The target is a TetR family transcriptional regulator from Actinomycetes, possibly just one domain of it.

Target sequence: MAGPVNRRERARADTLRDIRGAARRVLVEHGVEGLALRAIAREVGLTPPALYRYFASREELVERVVADLYDELCDRLEEARDAVAPPRPGVQLMTAARTFRRWAIDHPAEFGLLFGNAADGVVPEKADDGPAAAAGRRFGGVFAALMAAVYLQQPFPVPADGDLDERYRDQLRAWCAKLPVELPLGVMAVFLSSWVRLYGLVCMEVFGHLRFALDDAASLFEAEMHDVAVRLGIEADLVHPEE

Starting binder sequence: SFDDEFVFNFLKSLLKILYKQLEYLADSGDDDDDDDLDKVRKLIRQLVRALFRVVKDEDDDDDDD

Predicted starting complex, target first:
């Protein structure tokens, strides 16, 4: 069908992949602040003007690197989840949580690019409808599905609708109406608060916001995950990892 | 849209989790697992129907011109 055109498209795709790989190596070596086109060009063996043959802007390149990183993180989470035997959702969820923390502390530059604050101008803003956003939705789906699997297999107590603040309840209701699975609003509230505890703690650890009190946040992480597990009714599924 | 992409990824991930449980329970040979097996099967059927509704609604919206 498209012989010479398909060959050119494959060669271009291979070069784009190499440029994205070089961008990641620059990120790891020099941090987000060192993620500059000249450094990336040097790493891949191209001139800076030659890079623009493959993407329209630095922002476009960063979008593709962010998408690649989300996909790597998701692959790691899914592999860890799927290695759990027997496949108990509570064990799978806690394994995924620990894997997320391990990945984050082992990849702080990458974590900073994915989850850092774009408002200070160091971490680029990401488009709402680009490949980074799509991969981020995949990432959110991994944890959301695990939390749903926990509840659907063994329902846990949740706040009644009337016990939720009215403004919060209205926002949760709008979100729940989009799902084709009927879950009580209290379940969505517990999912969100559990996510806040996991994600917030990992962010504070990686960004150094716990350094005023802790050199090593591992024990705090496990204590917080224990509280989440109690809240989700999966305390029996807590298995201390052997390192 | 964003909402449709998230919902699709959520359902796909949840089904993958449940299918792995189904395979394990079906292969165990333990009669005590029969109730758990039936529960997982019912959940999978429920979610597959939900997934088809999401896909079908998208097609129906395209037919409204």
């Amino acid at each position: 069908m498209a012989g010479p055109v398909n060959r050119r498209e494959r060669a271009r795709a291979d070069t784009l992949r190499d440029i994205r790989g070089a961008a990641r190596r620059v990120l790891v070596e020099h941090g987000v602040e060192g993620l500059a086109l000249r450094a990336i060009a040097r790493e891949v063996g191209l001139t800076p003007p030659a890079l623009y043959r493959y993407f329209a802007s630095r922002e476009e390149l960063v979008e593709r690197v962010v998408a690649d990183l989300y996909d790597e993180l998701c692959d790691r989470l899914e592999e860890a989840r799927d290695a759990v035997a027997p496949p108990r959702p509570g064990v799978q969820l806690m394994t995924a949580a620990r894997t997320f923390r391990r990945w984050a502390i082992d990849h702080p530059a990458e974590f900073g690019l994915l989850f850092g604050n774009a408002a200070d101008g160091v971490v680029p803003e990401k488009a709402d409808d680009g490949p980074a956003a799509a991969a981020g939705r995949r990432f959110g789906g991994v944890f959301a599905a695990l939390m749903a699997a926990v509840y659907l297999q063994q329902p846990f107590p949740v706040p009644a609708d009337g016990d939720l603040d009215e403004r919060y309840r209205d926002q949760l209701r709008a979100w729940c109406a989009k799902l084709p699975v009927e879950l009580p609003l209290g379940v969505m509230a517990v999912f969100l608060s559990s996510w806040v505890r996991l994600y917030g703690l990992v962010c504070m650890e990686v960004f150094g916001h716990l350094r005023f009190a802790l050199d090593d946040a591992a024990s705090l992480f496990e204590a917080e995950m224990h509280d989440v597990a109690v809240r989700l009714g999966i305390e029996a599924d807590l298995v201390h990892p052997e390192e | 849209s964003f909402d449709d992409e998230f919902v699709f990824n959520f359902l796909k991930s949840l089904l993958k989790i449940l299918y792995k449980q189904l395979e394990y329970l079906a292969d165990s040979g333990d009669d005590d697992d029969d109730d758990d097996l039936d529960k997982v099967r019912k959940l999978i059927r429920q979610l597959v129907r939900a997934l088809f509704r999401v896909v079908k609604d998208e097609d129906d919206d395209d037919d409204d011109d």

All structures and outcomes here were computed, and none was tested experimentally.

## Variant 1: positions 15, 18 and 21

Changing the binder's leucine 15 to isoleucine, leucine 18 to glutamine and glutamine 21 to arginine moved predicted binding upward from the starting design. Gln21 had touched target Pro87 and Pro89 and hydrogen bonded to Gln153 and the Pro87 backbone. Arg21 left the proline loop, keeping the bond to Gln153 and lying against it. Position 18 went from grazing target Gln153 to grazing Ala149, and position 15 made no lasting contact. These shifts did not clearly explain the gain. All three edits were carried forward, making this variant the parent.

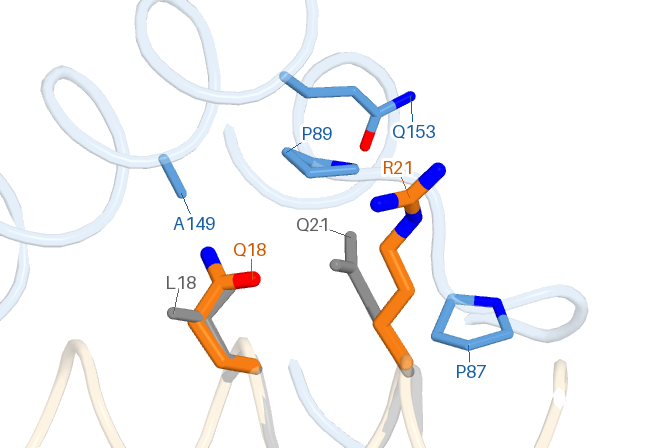
Glutamine 21 to arginine and leucine 18 to glutamine near target Pro87, Pro89, Ala149 and Gln153, with old side chains gray, new ones orange and target residues blue. These views use one predicted model apiece and draw its polar contacts as dashes; the discussion ignores those that don't recur across predictions.

## Variant 2: positions 10, 11 and 14

The mutant with phenylalanine 10 to isoleucine, leucine 11 to alanine and leucine 14 to arginine was expected to bind far less avidly than the parent. It could not be placed reliably on the target. In the parent, these first-helix residues covered a nonpolar patch: Phe10 lay on target Ala144, Ala145, Ala148, Leu179 and Val181, Leu11 on Pro180, and Leu14 on Ala145 and Ala149. Shrinking two side chains and charging the third probably spoiled that fit. The edits were dropped.

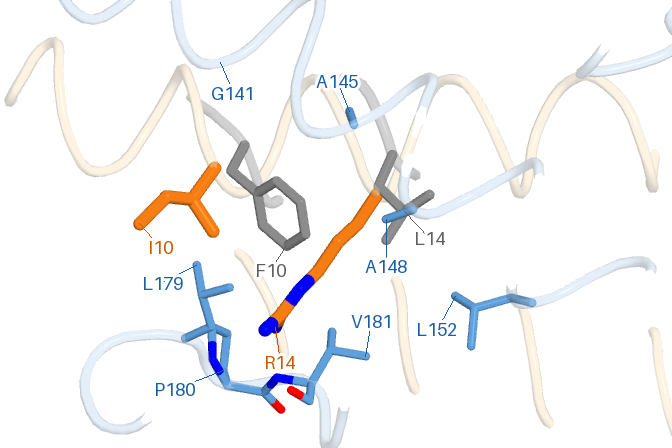
Phenylalanine 10 to isoleucine and leucine 14 to arginine, overlaid on the parent's pose near target Ala145, Ala148, Leu179 and Val181.

## Variant 3: positions 2, 10 and 50

The thing to know about phenylalanine 2 to tyrosine, phenylalanine 10 to leucine and alanine 50 to valine is that together they greatly weakened the modelled interaction. Positions 2 and 50 kept their target partners, Arg137 and Pro180. Leu10 still reached target Ala144 and Ala145 but lost Ala148, Leu179 and Val181, suggesting that it was too small to span the patch. The parent was kept.

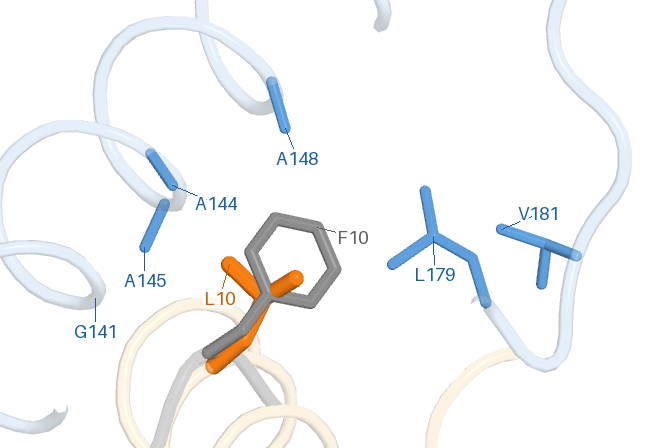
Phenylalanine 10 to leucine beside target Ala144, Ala145, Ala148, Leu179 and Val181.

## Variant 4: positions 20, 21 and 47

Next to the parent, the variant with lysine 20 to arginine, arginine 21 to glutamine and leucine 47 to glutamate was predicted to bind far worse. Arg20 kept the lysine's hold on target Asp82, adding contact with Pro87 and a hydrogen bond to the Val84 backbone. Gln21 still bonded to target Gln153 but now rested on Pro89. In the second helix, Leu47 had brushed target Val181, whereas Glu47 brushed Leu152. A charge beside that nonpolar surface may have been costly, though the contacts alone did not account for the loss. Nothing was kept.

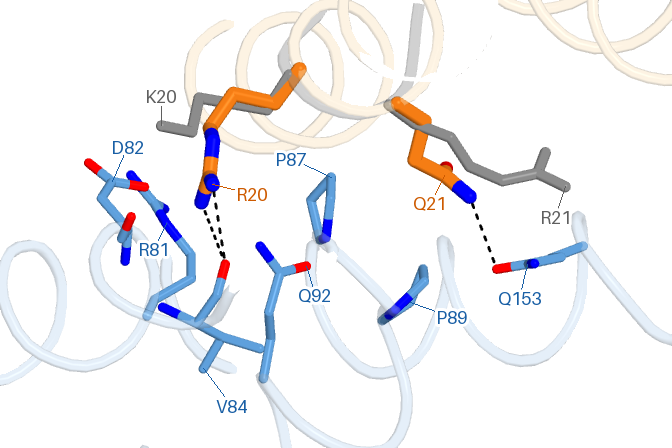
Lysine 20 to arginine and arginine 21 to glutamine near target Asp82, Val84, Pro87, Pro89 and Gln153.

## Variant 5: positions 2, 3 and 10

Phenylalanine 2 to tryptophan, aspartate 3 to glutamate and phenylalanine 10 to tryptophan sent predicted binding sharply downward. Trp2 stayed on target Arg137, while Glu3 touched Lys178 without the aspartate's salt bridge. Trp10 gained a hydrogen bond to the target's Ala144 backbone but lost Val181, and binder Arg21 lost its bond to Gln153. The bulkier ring may have shifted the helix, or the missing salt bridge may have mattered more. The parent stood.

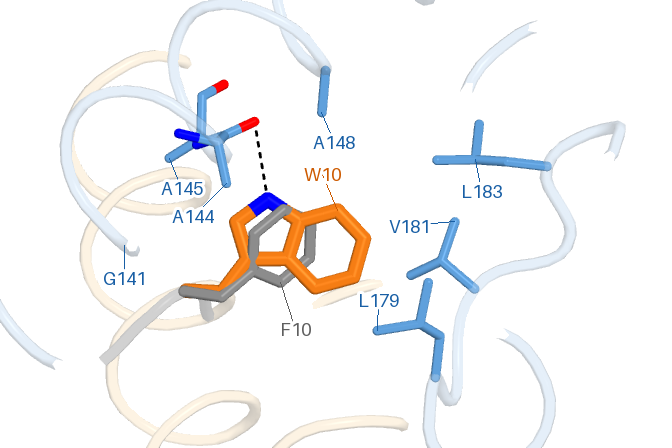
Phenylalanine 10 to tryptophan among target Ala144, Ala145, Ala148, Leu179 and Val181.

## Variant 6: positions 6, 10 and 11

The mutant combining phenylalanine 6 to leucine, phenylalanine 10 to glutamate and leucine 11 to glutamine was expected to bind much less avidly. No trustworthy pose emerged. Phe6 had lain over target Gly140, Gly141 and Ala144, where the glycines leave room for a flat ring. Removing that ring, while putting polar groups where Phe10 and Leu11 had covered the target's alanines and Pro180, likely left too little nonpolar surface to bury. The variant was discarded.

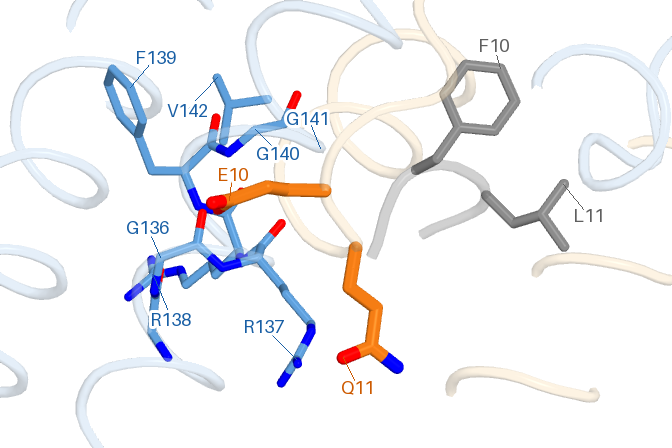
Phenylalanine 10 to glutamate and leucine 11 to glutamine, overlaid on the parent's pose, with target residues Ala135 through Val142 drawn.

## Variant 7: positions 2, 16 and 58

Phenylalanine 2 to proline, lysine 16 to arginine and glutamate 58 to methionine together strengthened the modelled interaction. Pro2 kept contact with target Arg137 and added Asp128; proline is also well tolerated at the start of a helix. Arg16 preserved the salt bridge to target Asp82 and leaned against that residue too, although the like-charged Arg81 remained close. Position 58 had no persistent contact either way. Elsewhere, binder Phe6 gained Arg137 and Leu43 lost Leu152. Closer packing at positions 2 and 16 may have helped, and all three edits entered the new parent.

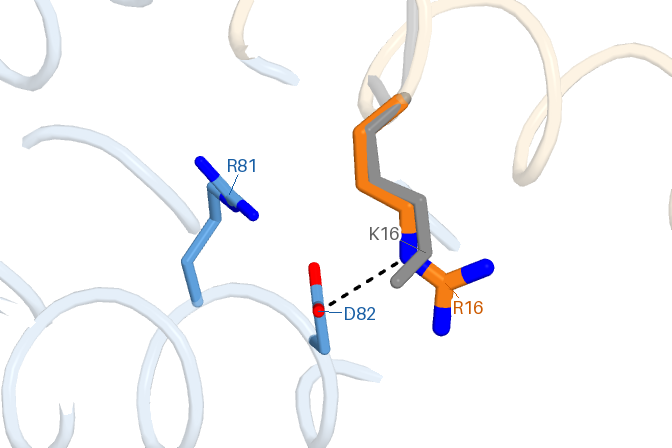
Lysine 16 to arginine beside target Arg81 and Asp82.

## Variant 8: positions 16, 17 and 24

Compared with the parent, the variant with arginine 16 to lysine, isoleucine 17 to leucine and tyrosine 24 to phenylalanine was computed to bind worse. Lys16 kept the salt bridge, but neither it nor binder Lys20 packed against target Asp82. Leu17 held target Arg81, Ala145 and Leu146 and lost Ala149, while Phe24 sat on Pro86 and Pro87 as the tyrosine had. A looser fit around Asp82 and Ala149 may have outweighed gains by binder Leu14 on Ala148 and Leu43 on Leu152. The edits were not retained.

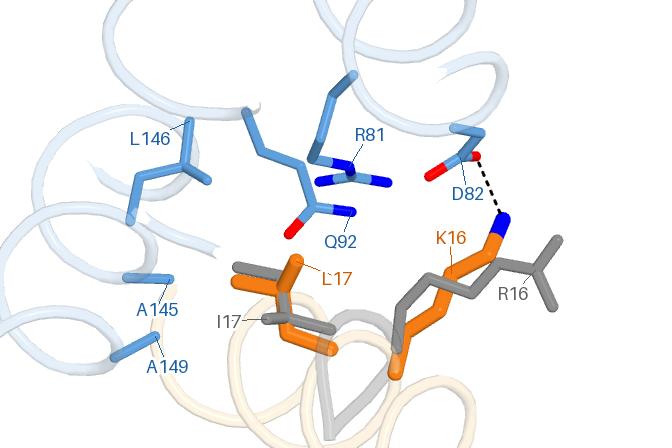
Isoleucine 17 to leucine and arginine 16 to lysine near target Arg81, Asp82, Ala145, Leu146 and Ala149.

## Variant 9: positions 11, 21 and 64

With leucine 11 to phenylalanine, arginine 21 to leucine and aspartate 64 to glutamate, predicted binding fell steeply. The binder's placement became uncertain. Leu11 had rested on target Pro180, where a ring may have been too bulky, and leucine could not replace Arg21's hydrogen bond to Gln153. Asp64 had sat against the like-charged target Asp129, and glutamate kept that charge. The parent was unchanged.

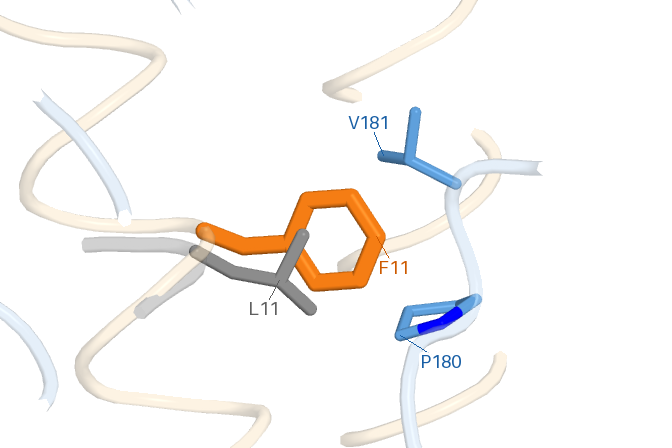
Leucine 11 to phenylalanine beside target Pro180 and Val181.

## Variant 10: positions 2, 3 and 21

The mutant with proline 2 to valine, aspartate 3 to asparagine and arginine 21 to tyrosine was expected to bind less avidly. Val2 lost target Asp128 but gained a hydrogen bond from its backbone to Arg137. Neutral Asn3 touched target Lys178 without a salt bridge, and Tyr21 touched Gln153 without a hydrogen bond. Those polar losses plausibly contributed, as did reduced packing by binder Glu5, Phe10 and Arg16. The variant was set aside.

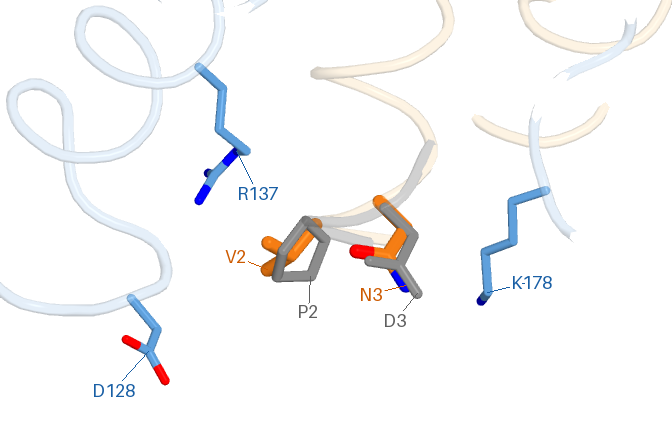
Proline 2 to valine and aspartate 3 to asparagine near target Asp128, Arg137 and Lys178.

## Variant 11: positions 9, 50 and 64

Asparagine 9 to serine, alanine 50 to leucine and aspartate 64 to threonine left the modelled interaction about the same. Ser9 stayed on target Arg138 and added a hydrogen bond to its backbone, Leu50 stayed on Pro180, and Thr64 no longer sat against Asp129. Binder Phe6 traded target Arg137 for Leu179, and Leu14 lost Ala145. Either these positions were tolerant or the effects cancelled. The parent remained.

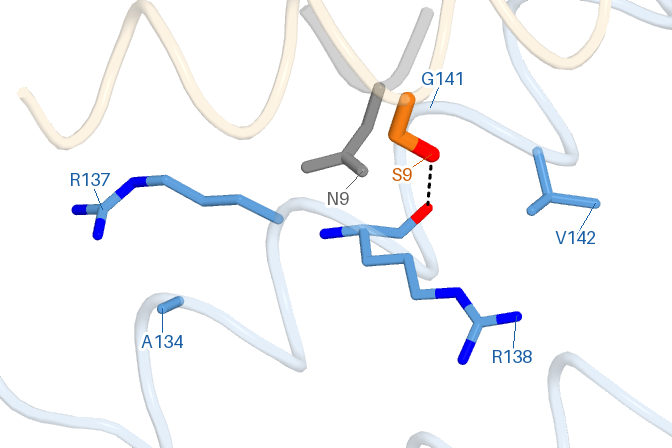
Asparagine 9 to serine near target Arg137, Arg138 and Gly141.

## Variant 12: positions 6, 14 and 21

Against the parent, the variant with phenylalanine 6 to leucine, leucine 14 to asparagine and arginine 21 to lysine was predicted to bind far worse. It had no dependable pose. The edits removed the ring over target Gly140 and Gly141, put a polar amide where Leu14 had covered Ala145 and Ala149, and shortened the partner of Gln153. Disturbing the helix at several points was probably too much, and the edits were dropped.

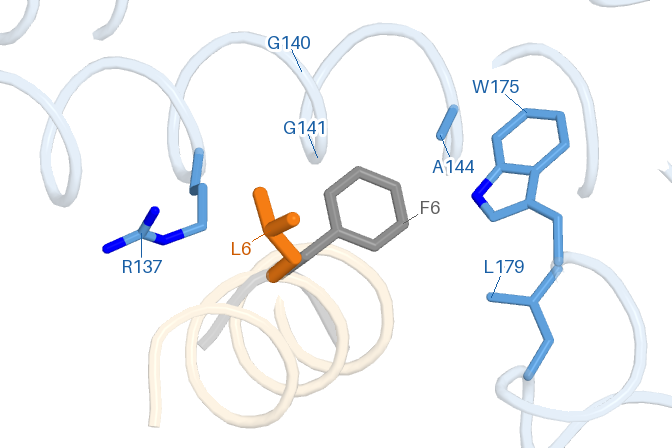
Phenylalanine 6 to leucine, overlaid on the parent's pose near target Arg137, Gly140, Gly141 and Ala144.

## Variant 13: positions 6, 16 and 64

Phenylalanine 6 to leucine, arginine 16 to proline and aspartate 64 to glutamate took predicted binding downward. Leu6 only skimmed target Arg137 and Leu179, giving up Gly140, Gly141 and Ala144. Pro16 lost the salt bridge to target Asp82 and may have strained the middle of the helix, while Glu64 left Asp129. A pose survived, suggesting that Leu6 alone did not explain the uncertain placements in variants 6 and 12. The parent was kept.

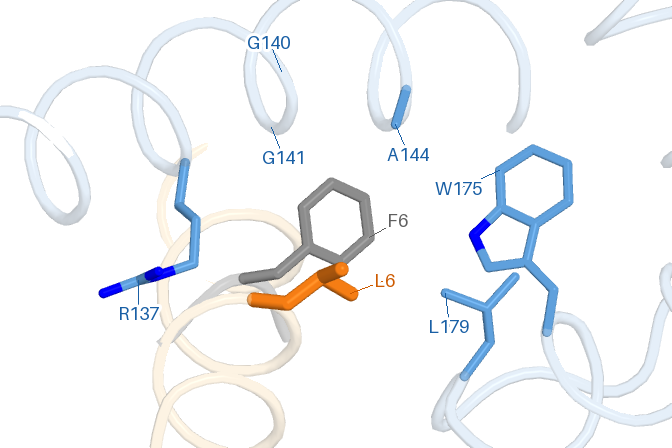
Phenylalanine 6 to leucine beside target Arg137, Gly140, Gly141, Ala144 and Leu179.

## Variant 14: positions 6, 21 and 47

The mutant with phenylalanine 6 to tryptophan, arginine 21 to valine and leucine 47 to alanine was expected to bind far less avidly. Its position on the target was unresolved. Tryptophan may have overfilled Phe6's site on the target's glycines, and valine could not hydrogen bond to Gln153. Leu47 had only brushed target Val181, but shrinking it may have loosened the binder's own fold. None of the edits went forward.

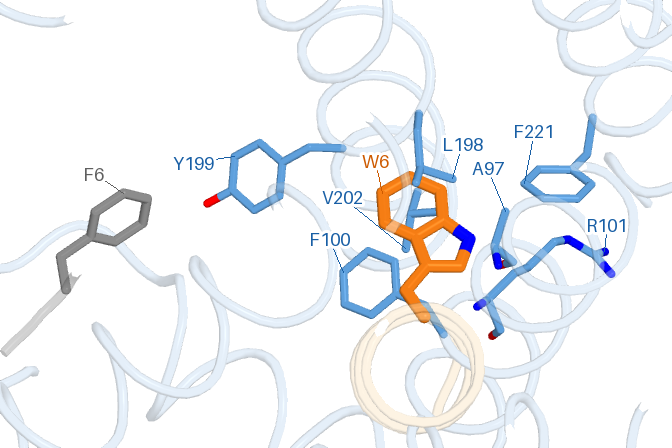
Phenylalanine 6 to tryptophan, overlaid on the parent's pose, with target Phe100, Arg101, Leu198, Tyr199 and Phe221 among the residues drawn.

## Variant 15: positions 5, 7 and 26

Glutamate 5 to asparagine, valine 7 to asparagine and alanine 26 to glutamate together strengthened the predicted interaction. Asn5 lost target Ala134 and replaced a salt bridge to Arg137 with a hydrogen bond. Asn7 stayed on target Pro180 and added a hydrogen bond to the Lys178 backbone, while position 26 remained without stable contact. Amides may have suited this polar rim, even though binder Phe6, Phe10 and Arg16 lost some packing. All three edits were carried forward.

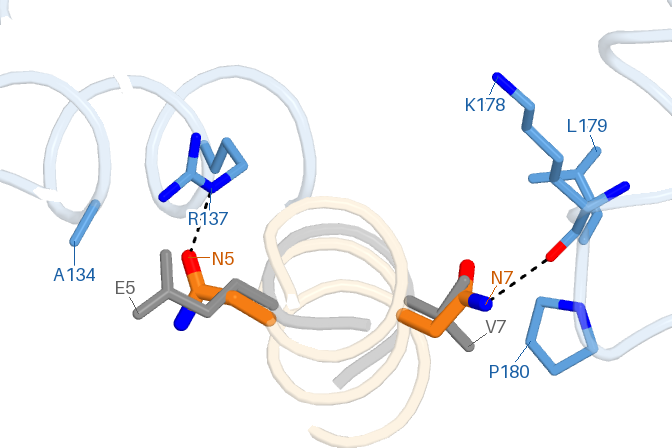
Glutamate 5 to asparagine and valine 7 to asparagine near target Ala134, Arg137, Lys178 and Pro180.

## The resulting design

Variant 15 was the best overall. It combined the edits of variants 1, 7 and 15, had a confidently modelled interface, and was predicted to bind far better than the starting design.

Final binder sequence: SPDDNFNFNFLKSLIRIQYKRLEYLEDSGDDDDDDDLDKVRKLIRQLVRALFRVVKDMDDDDDDD

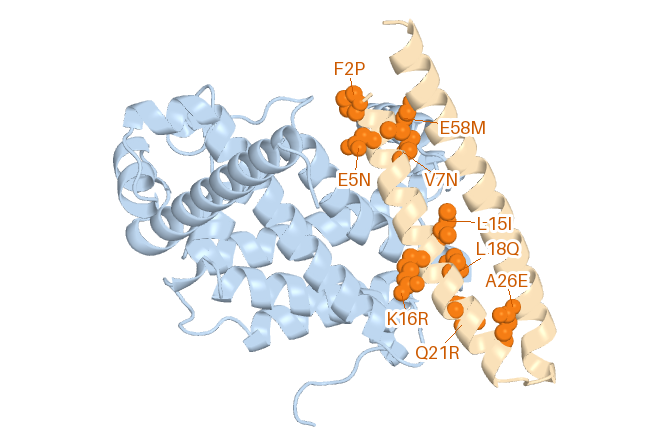
The whole final complex, with the target pale blue, the binder pale orange and side chains that differ from the start as orange spheres.

## What the target wants

Edits always came in groups, so preferences at single positions are inferences. The predictions favored a nonpolar stripe along the binder's first helix: Phe6 over target Gly140 and Gly141, Phe10 across Ala144, Ala145, Ala148 and Val181, Leu11 on Pro180, and Leu14 and Ile17 on Ala145 and Ala149. Every variant that altered this stripe was predicted to bind worse, even when the replacement was also nonpolar.

Around the stripe, the predictions favored Pro2 and Asn5 at target Arg137, Asp3 and Asn7 at Lys178, Arg16 and Lys20 at Asp82, and Tyr24 on Pro86 and Pro87. Every variant replacing Arg21 also fared worse, although its bond to target Gln153 was not evident in the final model. Positions 9, 50 and 64 appeared more forgiving.

The changes to avoid, by these predictions, were charged or polar groups in the stripe, smaller or larger substitutes for its phenylalanines, and loss of the salt bridges to target Lys178 and Asp82.